# Tuning a minibinder against a DUF523 domain-containing protein

The target is a DUF523 domain-containing protein.

Target sequence: MARETVLVSLCAFGVPCRYHGQTHKMGHELFKRKRVAALMERYEVLPLCGEMLGGLPTPRPPCEVVKQDGAIVVHERGGDRVYTQEYFKGARQAVRLCEIYGVKKAYLLKNSPMCGPGYGILARMLEKHGIVVRPL

Starting binder: MSEDEEAKRLFVQQLRGVLGSPAAERIAELIVELLRRGSSREILEAYSEIIAAQRRGDFEKAERILARLERR

Computed backbone of the complex, before any changes:
Amino acid sequence: MARETVLVSLCAFGVPCRYHGQTHKMGHELFKRKRVAALMERYEVLPLCGEMLGGLPTPRPPCEVVKQDGAIVVHERGGDRVYTQEYFKGARQAVRLCEIYGVKKAYLLKNSPMCGPGYGILARMLEKHGIVVRPL
Amino acid sequence: MSEDEEAKRLFVQQLRGVLGSPAAERIAELIVELLRRGSSREILEAYSEIIAAQRRGDFEKAERILARLERR
């Protein structure tokens, strides 16, 4: 009777792993918890934050995924700092955990340089490893 | 190294950004056990309540919640 295990973005659980760190809890957290609760009725949930796995602090400067000189780069919005290596490290480690737990699907937050379906570093790497990414 | 030990190391690494090392290690061990048992719903309590209490400095509450989950 083992249910399928799916990856869910950690910050959907009210964990302060989002880059801005200063949001009111009402509304958004309750809505995210309702979505997560629905997933937990159907699935076992593996909650991960690729940024924290990669060693980034919380809070941290907001970052963007950009193409720079033909390469994918993650840099601080409005600043010069680059976090590409930390993002890729965190994404590789998240993929390894998905392998350990047999994860085939991930529900990731939109508008995130790590999780954003279609462009985030983790979302990209999960898809390269055959894991289906859906928006949370 | 077993896959459980490998997973614990990665969970500790994830949690070090928001917790001290002893709490991160205990929560990581709990997460591996809960996933093995198919009890992942209880991971929400470990993440949302324990980490929130730790961030407020309410270490007694964080310890009570963690100890309760460990007894299950």

All structures and changes in binding here are computed predictions, not lab measurements.

## Around the target's Arg96 to Tyr101 helix and Met40

Trial 1: What does Glu6Asp + Arg41Thr do to the starting binder, our first reference?

Prediction: The pair ranks worse. The shorter Asp6 keeps its salt bridge to target Arg96 but stops packing against that residue and target Ile100. Thr41 loses the salt bridge to target Glu41 and only grazes target Met40. Lost reach at either position could be responsible.

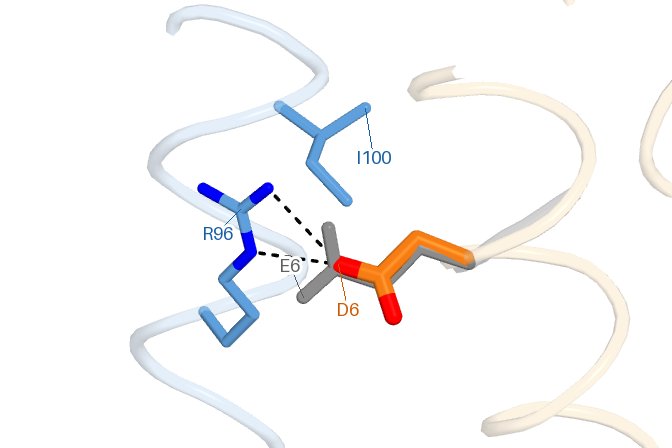
Glu6Asp beside target Arg96 and Ile100, with the old side chain gray, the new one orange and target residues blue. Throughout, dashed lines are the polar contacts of just the one model drawn; some don't hold up in repeat predictions, and the text doesn't count them.

Trial 2: How does Ile31Val + Ser48Gly fare?

Prediction: The modelled interaction gets stronger, and this becomes the reference. Binder position 31, in helix 2, has no lasting target contact with either side chain. Position 48, in helix 3, trades a faint touch on target Phe13 for one on target Val15. These contacts do not explain the gain.

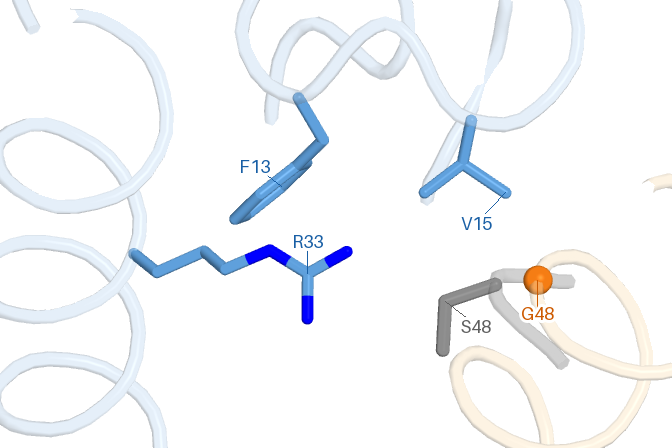
Ser48Gly with target Phe13, Val15 and Arg33.

Trial 3: What about Phe11Tyr + Val32Ala?

Prediction: These changes are predicted to impair binding severely. In binder helix 1, Phe11 rests against target Leu46, Leu48, Leu97 and Tyr101. Tyr11 hydrogen-bonds to the backbone of target Pro47 but leaves target Leu48 and Tyr101, and the binder shifts. A hydroxyl may suit this greasy patch poorly, though Ala32 also gives up a light contact with target Tyr101.

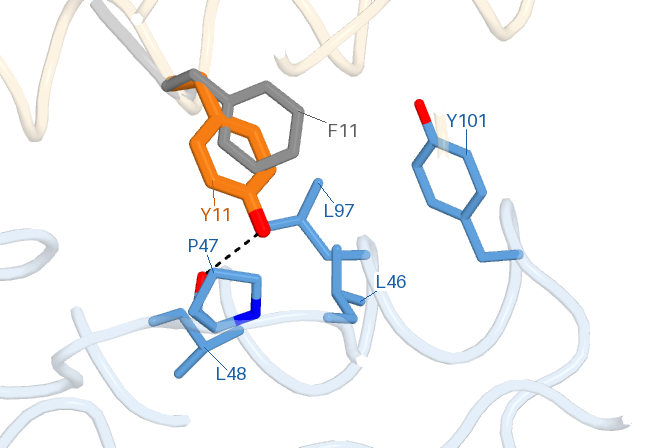
Phe11Tyr among target Leu46, Pro47, Leu48, Leu97 and Tyr101.

Trial 4: What does Arg41Val do alone?

Prediction: It is predicted to destabilize the complex. Valine, near the start of binder helix 3, still meets target Met40 but cannot form the salt bridge to target Glu41. That loss seems to outweigh removing a positive charge from beside target Arg3.

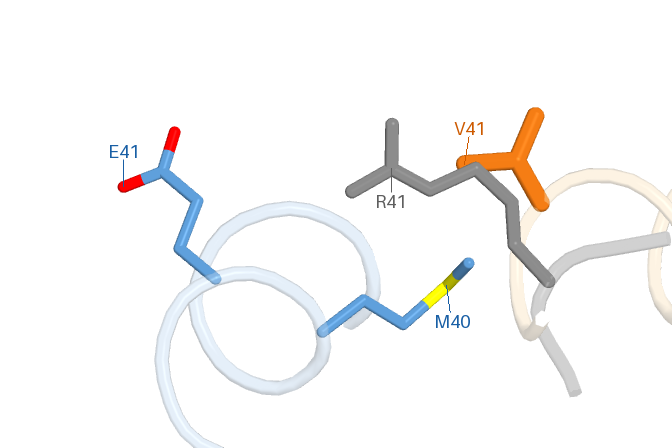
Arg41Val next to target Met40 and Glu41.

Trial 5: How does Gln14Ile + Arg56Tyr compare with the reference?

Prediction: It ranks worse. Binder Gln14 lies against target Leu48, Met52 and Leu53 while hydrogen-bonding to the backbone of target Cys49. Isoleucine has no amide for that bond and also loses target Met52. Position 56 makes no persistent contact either way, so position 14 is the likelier cause.

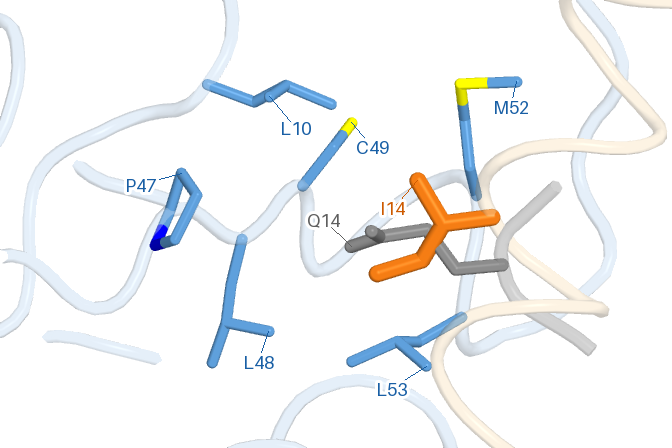
Gln14Ile with target residues including Leu48, Cys49, Met52 and Leu53.

Trial 6: What follows from Val32Thr?

Prediction: The modelled interaction gets much weaker. Both side chains only brush target Tyr101, although binder Ile51 loses its contact with target Pro16. The local contacts leave so large a drop unexplained; perhaps a polar group disturbs the packing of the binder's own helices.

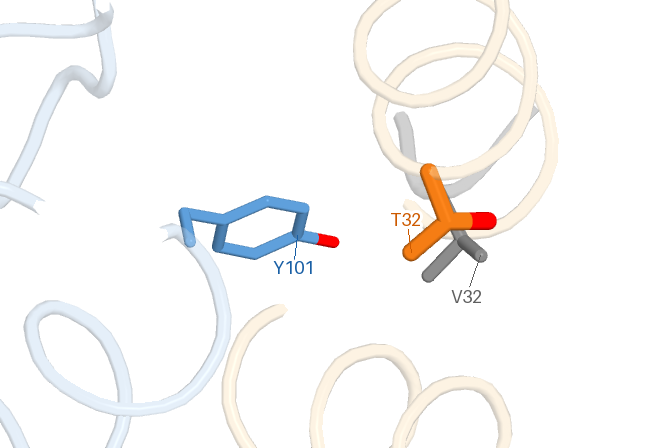
Val32Thr near target Tyr101.

## Along the target's Glu44 to Leu48 strand and its neighbours

Trial 7: What happens with Glu3Ala + Ser40Trp + Arg41Leu?

Prediction: The design ranks far worse. Binder Ser40 hydrogen-bonds to target Glu44 and the backbone of target Val45. Trp40 keeps the Val45 bond and reaches target Pro47, but loses Glu44. Ala3 and Leu41 also give up salt bridges to target Arg96 and Glu41, respectively, so no single change can be blamed.

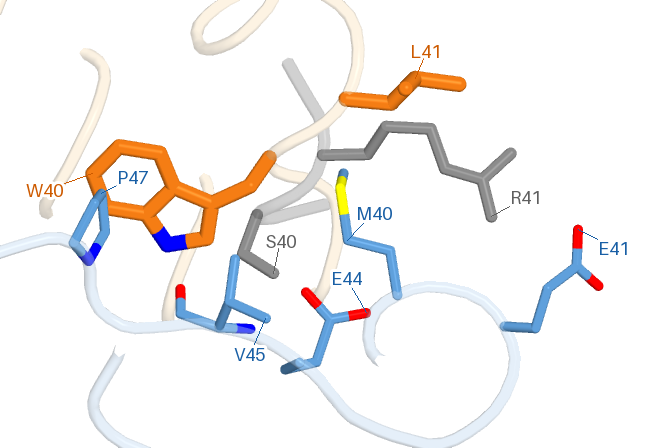
Ser40Trp + Arg41Leu with target Met40, Glu41, Glu44, Val45 and Pro47.

Trial 8: And Leu35Pro + Tyr47Phe + Arg55Ile?

Prediction: Together they are predicted to destabilize the complex greatly. Pro35 loses leucine's contact with target Tyr101 and, lacking a backbone NH, may disrupt binder helix 2. Phe47 keeps target Leu10 but exchanges target Val15 for Pro47. Ile55 settles against target Gly14 and Val15, whereas arginine only skims target Pro16 and Thr58. The proline is a plausible but unproven cause.

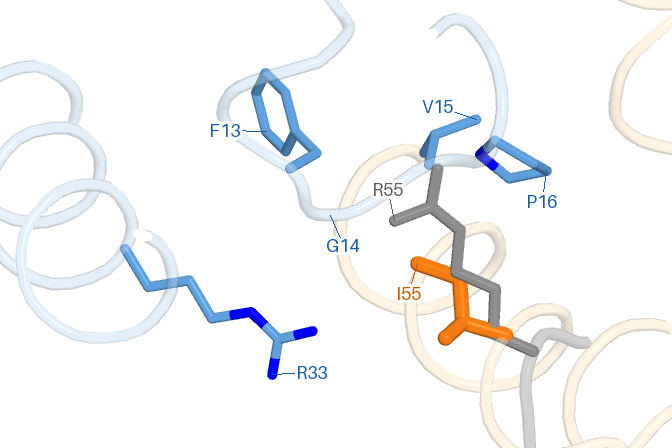
Arg55Ile near target Gly14, Val15 and Pro16, with the old binder overlaid on the new pose.

Trial 9: What is the effect of Gln14Arg + Val18Leu + Tyr47Phe?

Prediction: This set ranks far worse. The binder cannot be placed reliably, so its new contacts are unknown. In the reference, Gln14 and Val18 both touch target Met52, and Tyr47 covers target Leu10 and Val15. A long, charged arginine may fit glutamine's largely nonpolar site badly, but that is conjecture.

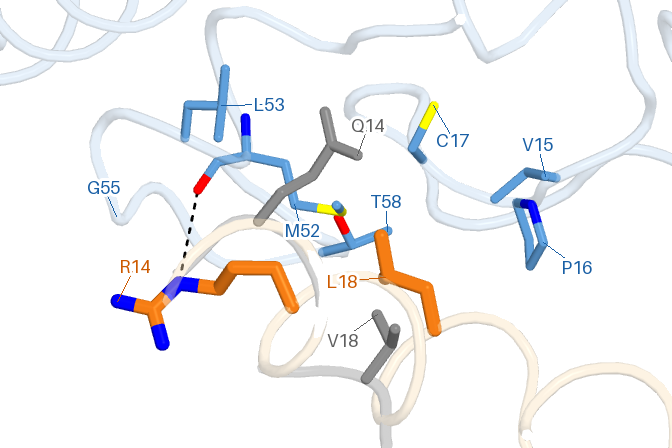
Gln14Arg + Val18Leu with target residues including Cys17, Met52, Leu53 and Thr58.

Trial 10: How does Ser40Lys fare?

Prediction: It is predicted to impair binding. Lysine makes no stable target contact, and serine's hydrogen bonds to target Glu44 and Val45 disappear. A short hydroxyl side chain probably fits against this strand in a way a long one cannot, even with a charge opposite to glutamate's.

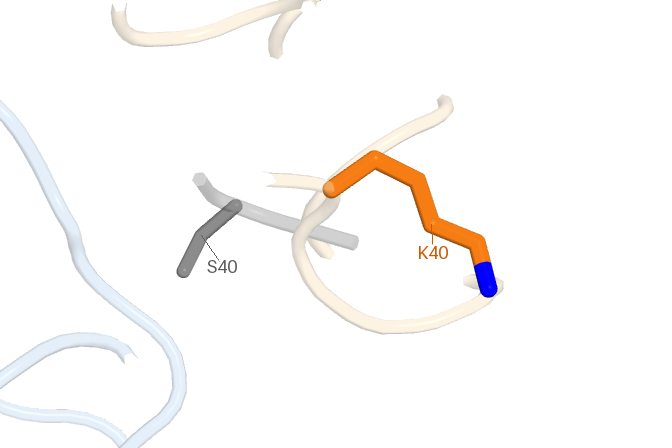
Ser40Lys, with the old binder overlaid on the new pose and no target residue near enough to draw.

Trial 11: Where does Gln13Arg + Arg41Tyr + Arg56Leu lead?

Prediction: The modelled interaction gets far weaker. The binder docks differently, with Arg13 grazing target Met40, Tyr41 on target Gly55 and Leu56 on target Ile100. The hydrogen bonds from binder Gln13 to target Gln93 and the backbone of target Leu53 are gone. With the whole interface rearranged, individual effects cannot be separated.

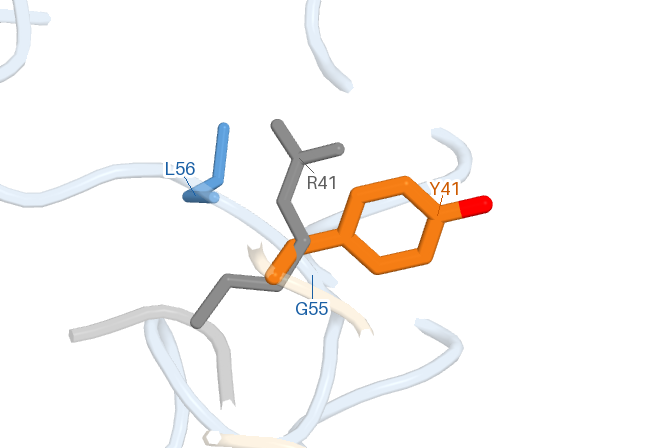
Arg41Tyr by target Gly55 and Leu56, with the old binder overlaid on the new pose.

Trial 12: What does Phe11Leu + Ile51Val + Ala52Ile do?

Prediction: The trio is predicted to stabilize the complex and joins the reference. Leu11 sits more loosely than phenylalanine, just brushing target Pro47, Leu48 and Leu97. In binder helix 3, however, Val51 keeps target Pro16 and adds target Val15, while Ile52 reaches target Thr23, which alanine does not. Broader hydrophobic coverage of that loop may explain the gain, though none of the changes is tested alone.

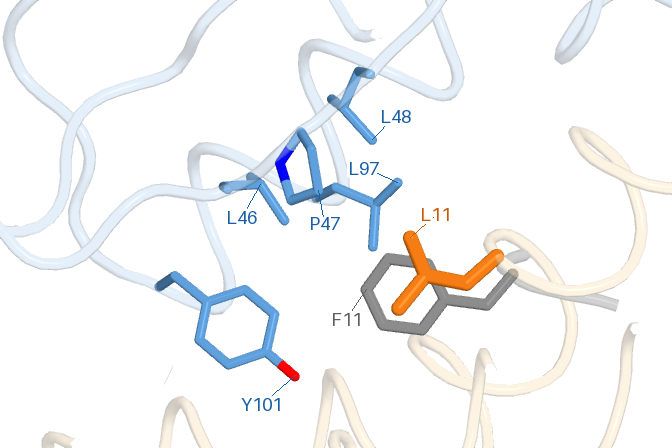
Phe11Leu among target Leu46, Pro47, Leu48, Leu97 and Tyr101.

Trial 13: What about Ser40Tyr?

Prediction: It ranks far worse. The ring leans on target Val45 and Pro47, and the residue's backbone still bonds to target Glu44, but serine's side-chain hydrogen bonds vanish. Binder Ser39 also loses its backbone bond to target Glu44. As with tryptophan and lysine, a larger residue seems unable to replace serine's close polar fit.

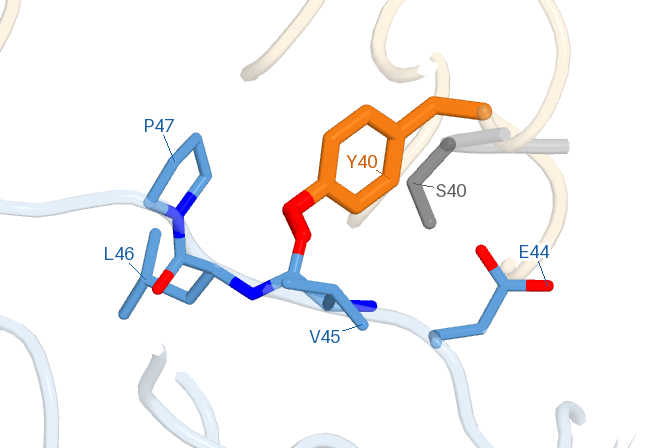
Ser40Tyr against target Glu44, Val45, Leu46 and Pro47.

## Target Leu10 and the loops around Pro16 and Thr58

Trial 14: What happens with Leu15Ala?

Prediction: The change is predicted to improve binding and is carried forward. Binder Leu15 scarcely reaches target Leu10, and alanine has no consistent contact at all. Nearby, binder Gly17 gains a backbone-to-backbone hydrogen bond with target Thr58, Val18 meets target Cys17, and Leu11 settles onto target Leu97. Helices 2 and 3 lose some contacts, but the smaller residue may let helix 1 seat better.

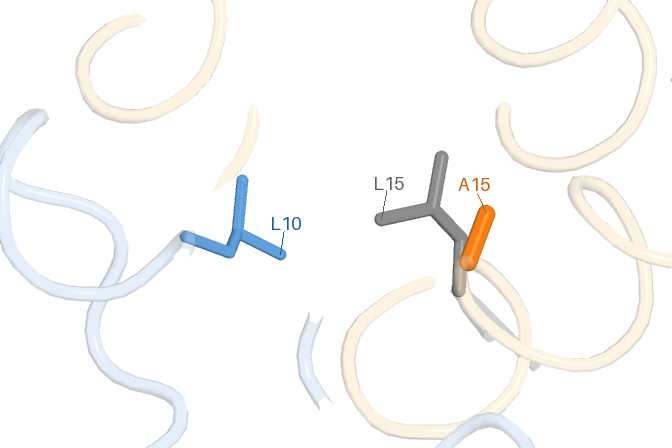
Leu15Ala near target Leu10.

Trial 15: How does Val18Met + Leu44Val compare?

Prediction: It ranks about the same, so the reference stays. Val44 retains leucine's contacts with target Phe13, Met40, Val45 and Pro47. Met18 gains target Val15 but loses target Thr58, and binder Gly17 loses its backbone-to-backbone bond there too. Gains and losses may roughly cancel.

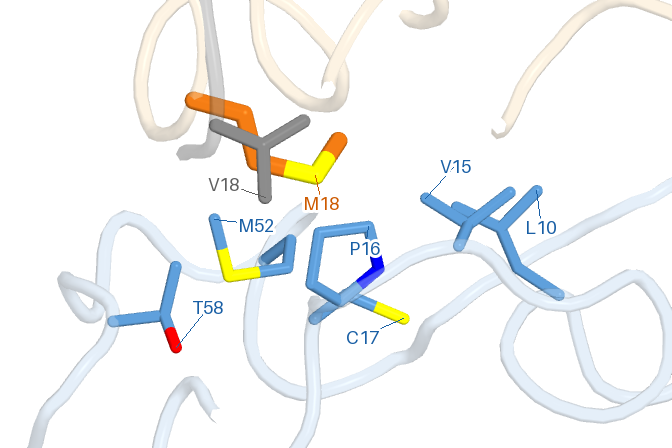
Val18Met with target residues including Val15, Cys17, Met52 and Thr58.

Trial 16: What does Arg55Leu do?

Prediction: The modelled interaction gets much weaker. In this reference, binder Arg55 lies against target Pro16 and hydrogen-bonds to the backbones of target Pro16 and Gly21. Leucine preserves only the packing, and binder Gly17 and Val18 also lose contacts with target Thr58. Arginine's hydrogen-bond donors probably help anchor this end of the binder.

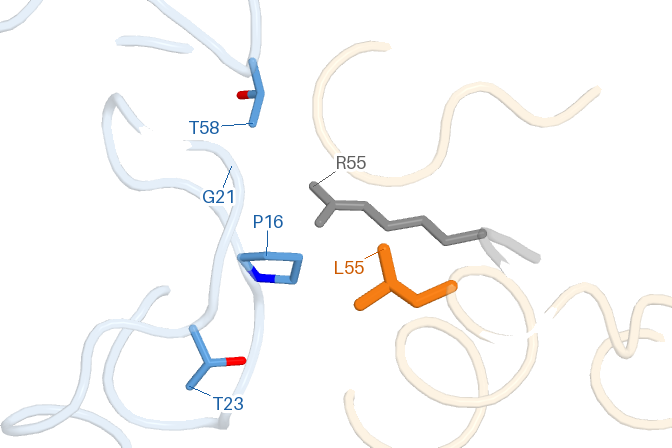
Arg55Leu with target Pro16, Gly21, Thr23 and Thr58.

## The whole interface

The best design comes from trial 14 and carries Phe11Leu + Leu15Ala + Ile31Val + Ser48Gly + Ile51Val + Ala52Ile. It ranks far better than the start, and its interface is predicted with confidence.

Final binder: MSEDEEAKRLLVQQARGVLGSPAAERIAELVVELLRRGSSREILEAYGEIVIAQRRGDFEKAERILARLERR

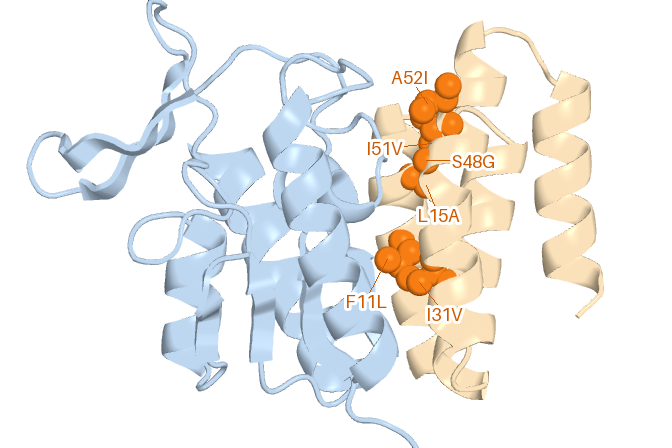
The final complex, with the target pale blue, the binder pale orange and side chains that differ from the start as orange spheres.

The predictions favor a hydrophobic face held by hydrogen bonds to the target's backbone. The best-supported anchors are binder Ser40, a small hydroxyl beside target Glu44 and Val45, and Arg55, a long donor reaching target Pro16 and Gly21. The amide of Gln14 appears to play a similar part at target Pro47 and Cys49.

Around these anchors, the favored design sets Leu10 and Leu11 on target Leu97, Leu35 on target Tyr101, Leu44 on target Phe13 and Pro47, and Tyr47, Val51 and Ile52 along the target's Val15 to Thr23 stretch. It keeps Glu3 and Glu6 paired with target Arg96, arginine at binder position 41, and a small residue at position 15.

The predictions disfavor large side chains at binder position 40, leucine at 55, valine at 41 and threonine at 32. Tyrosine at 11, proline at 35 and replacements for Gln14 also look worth avoiding, although that evidence comes only from combined changes.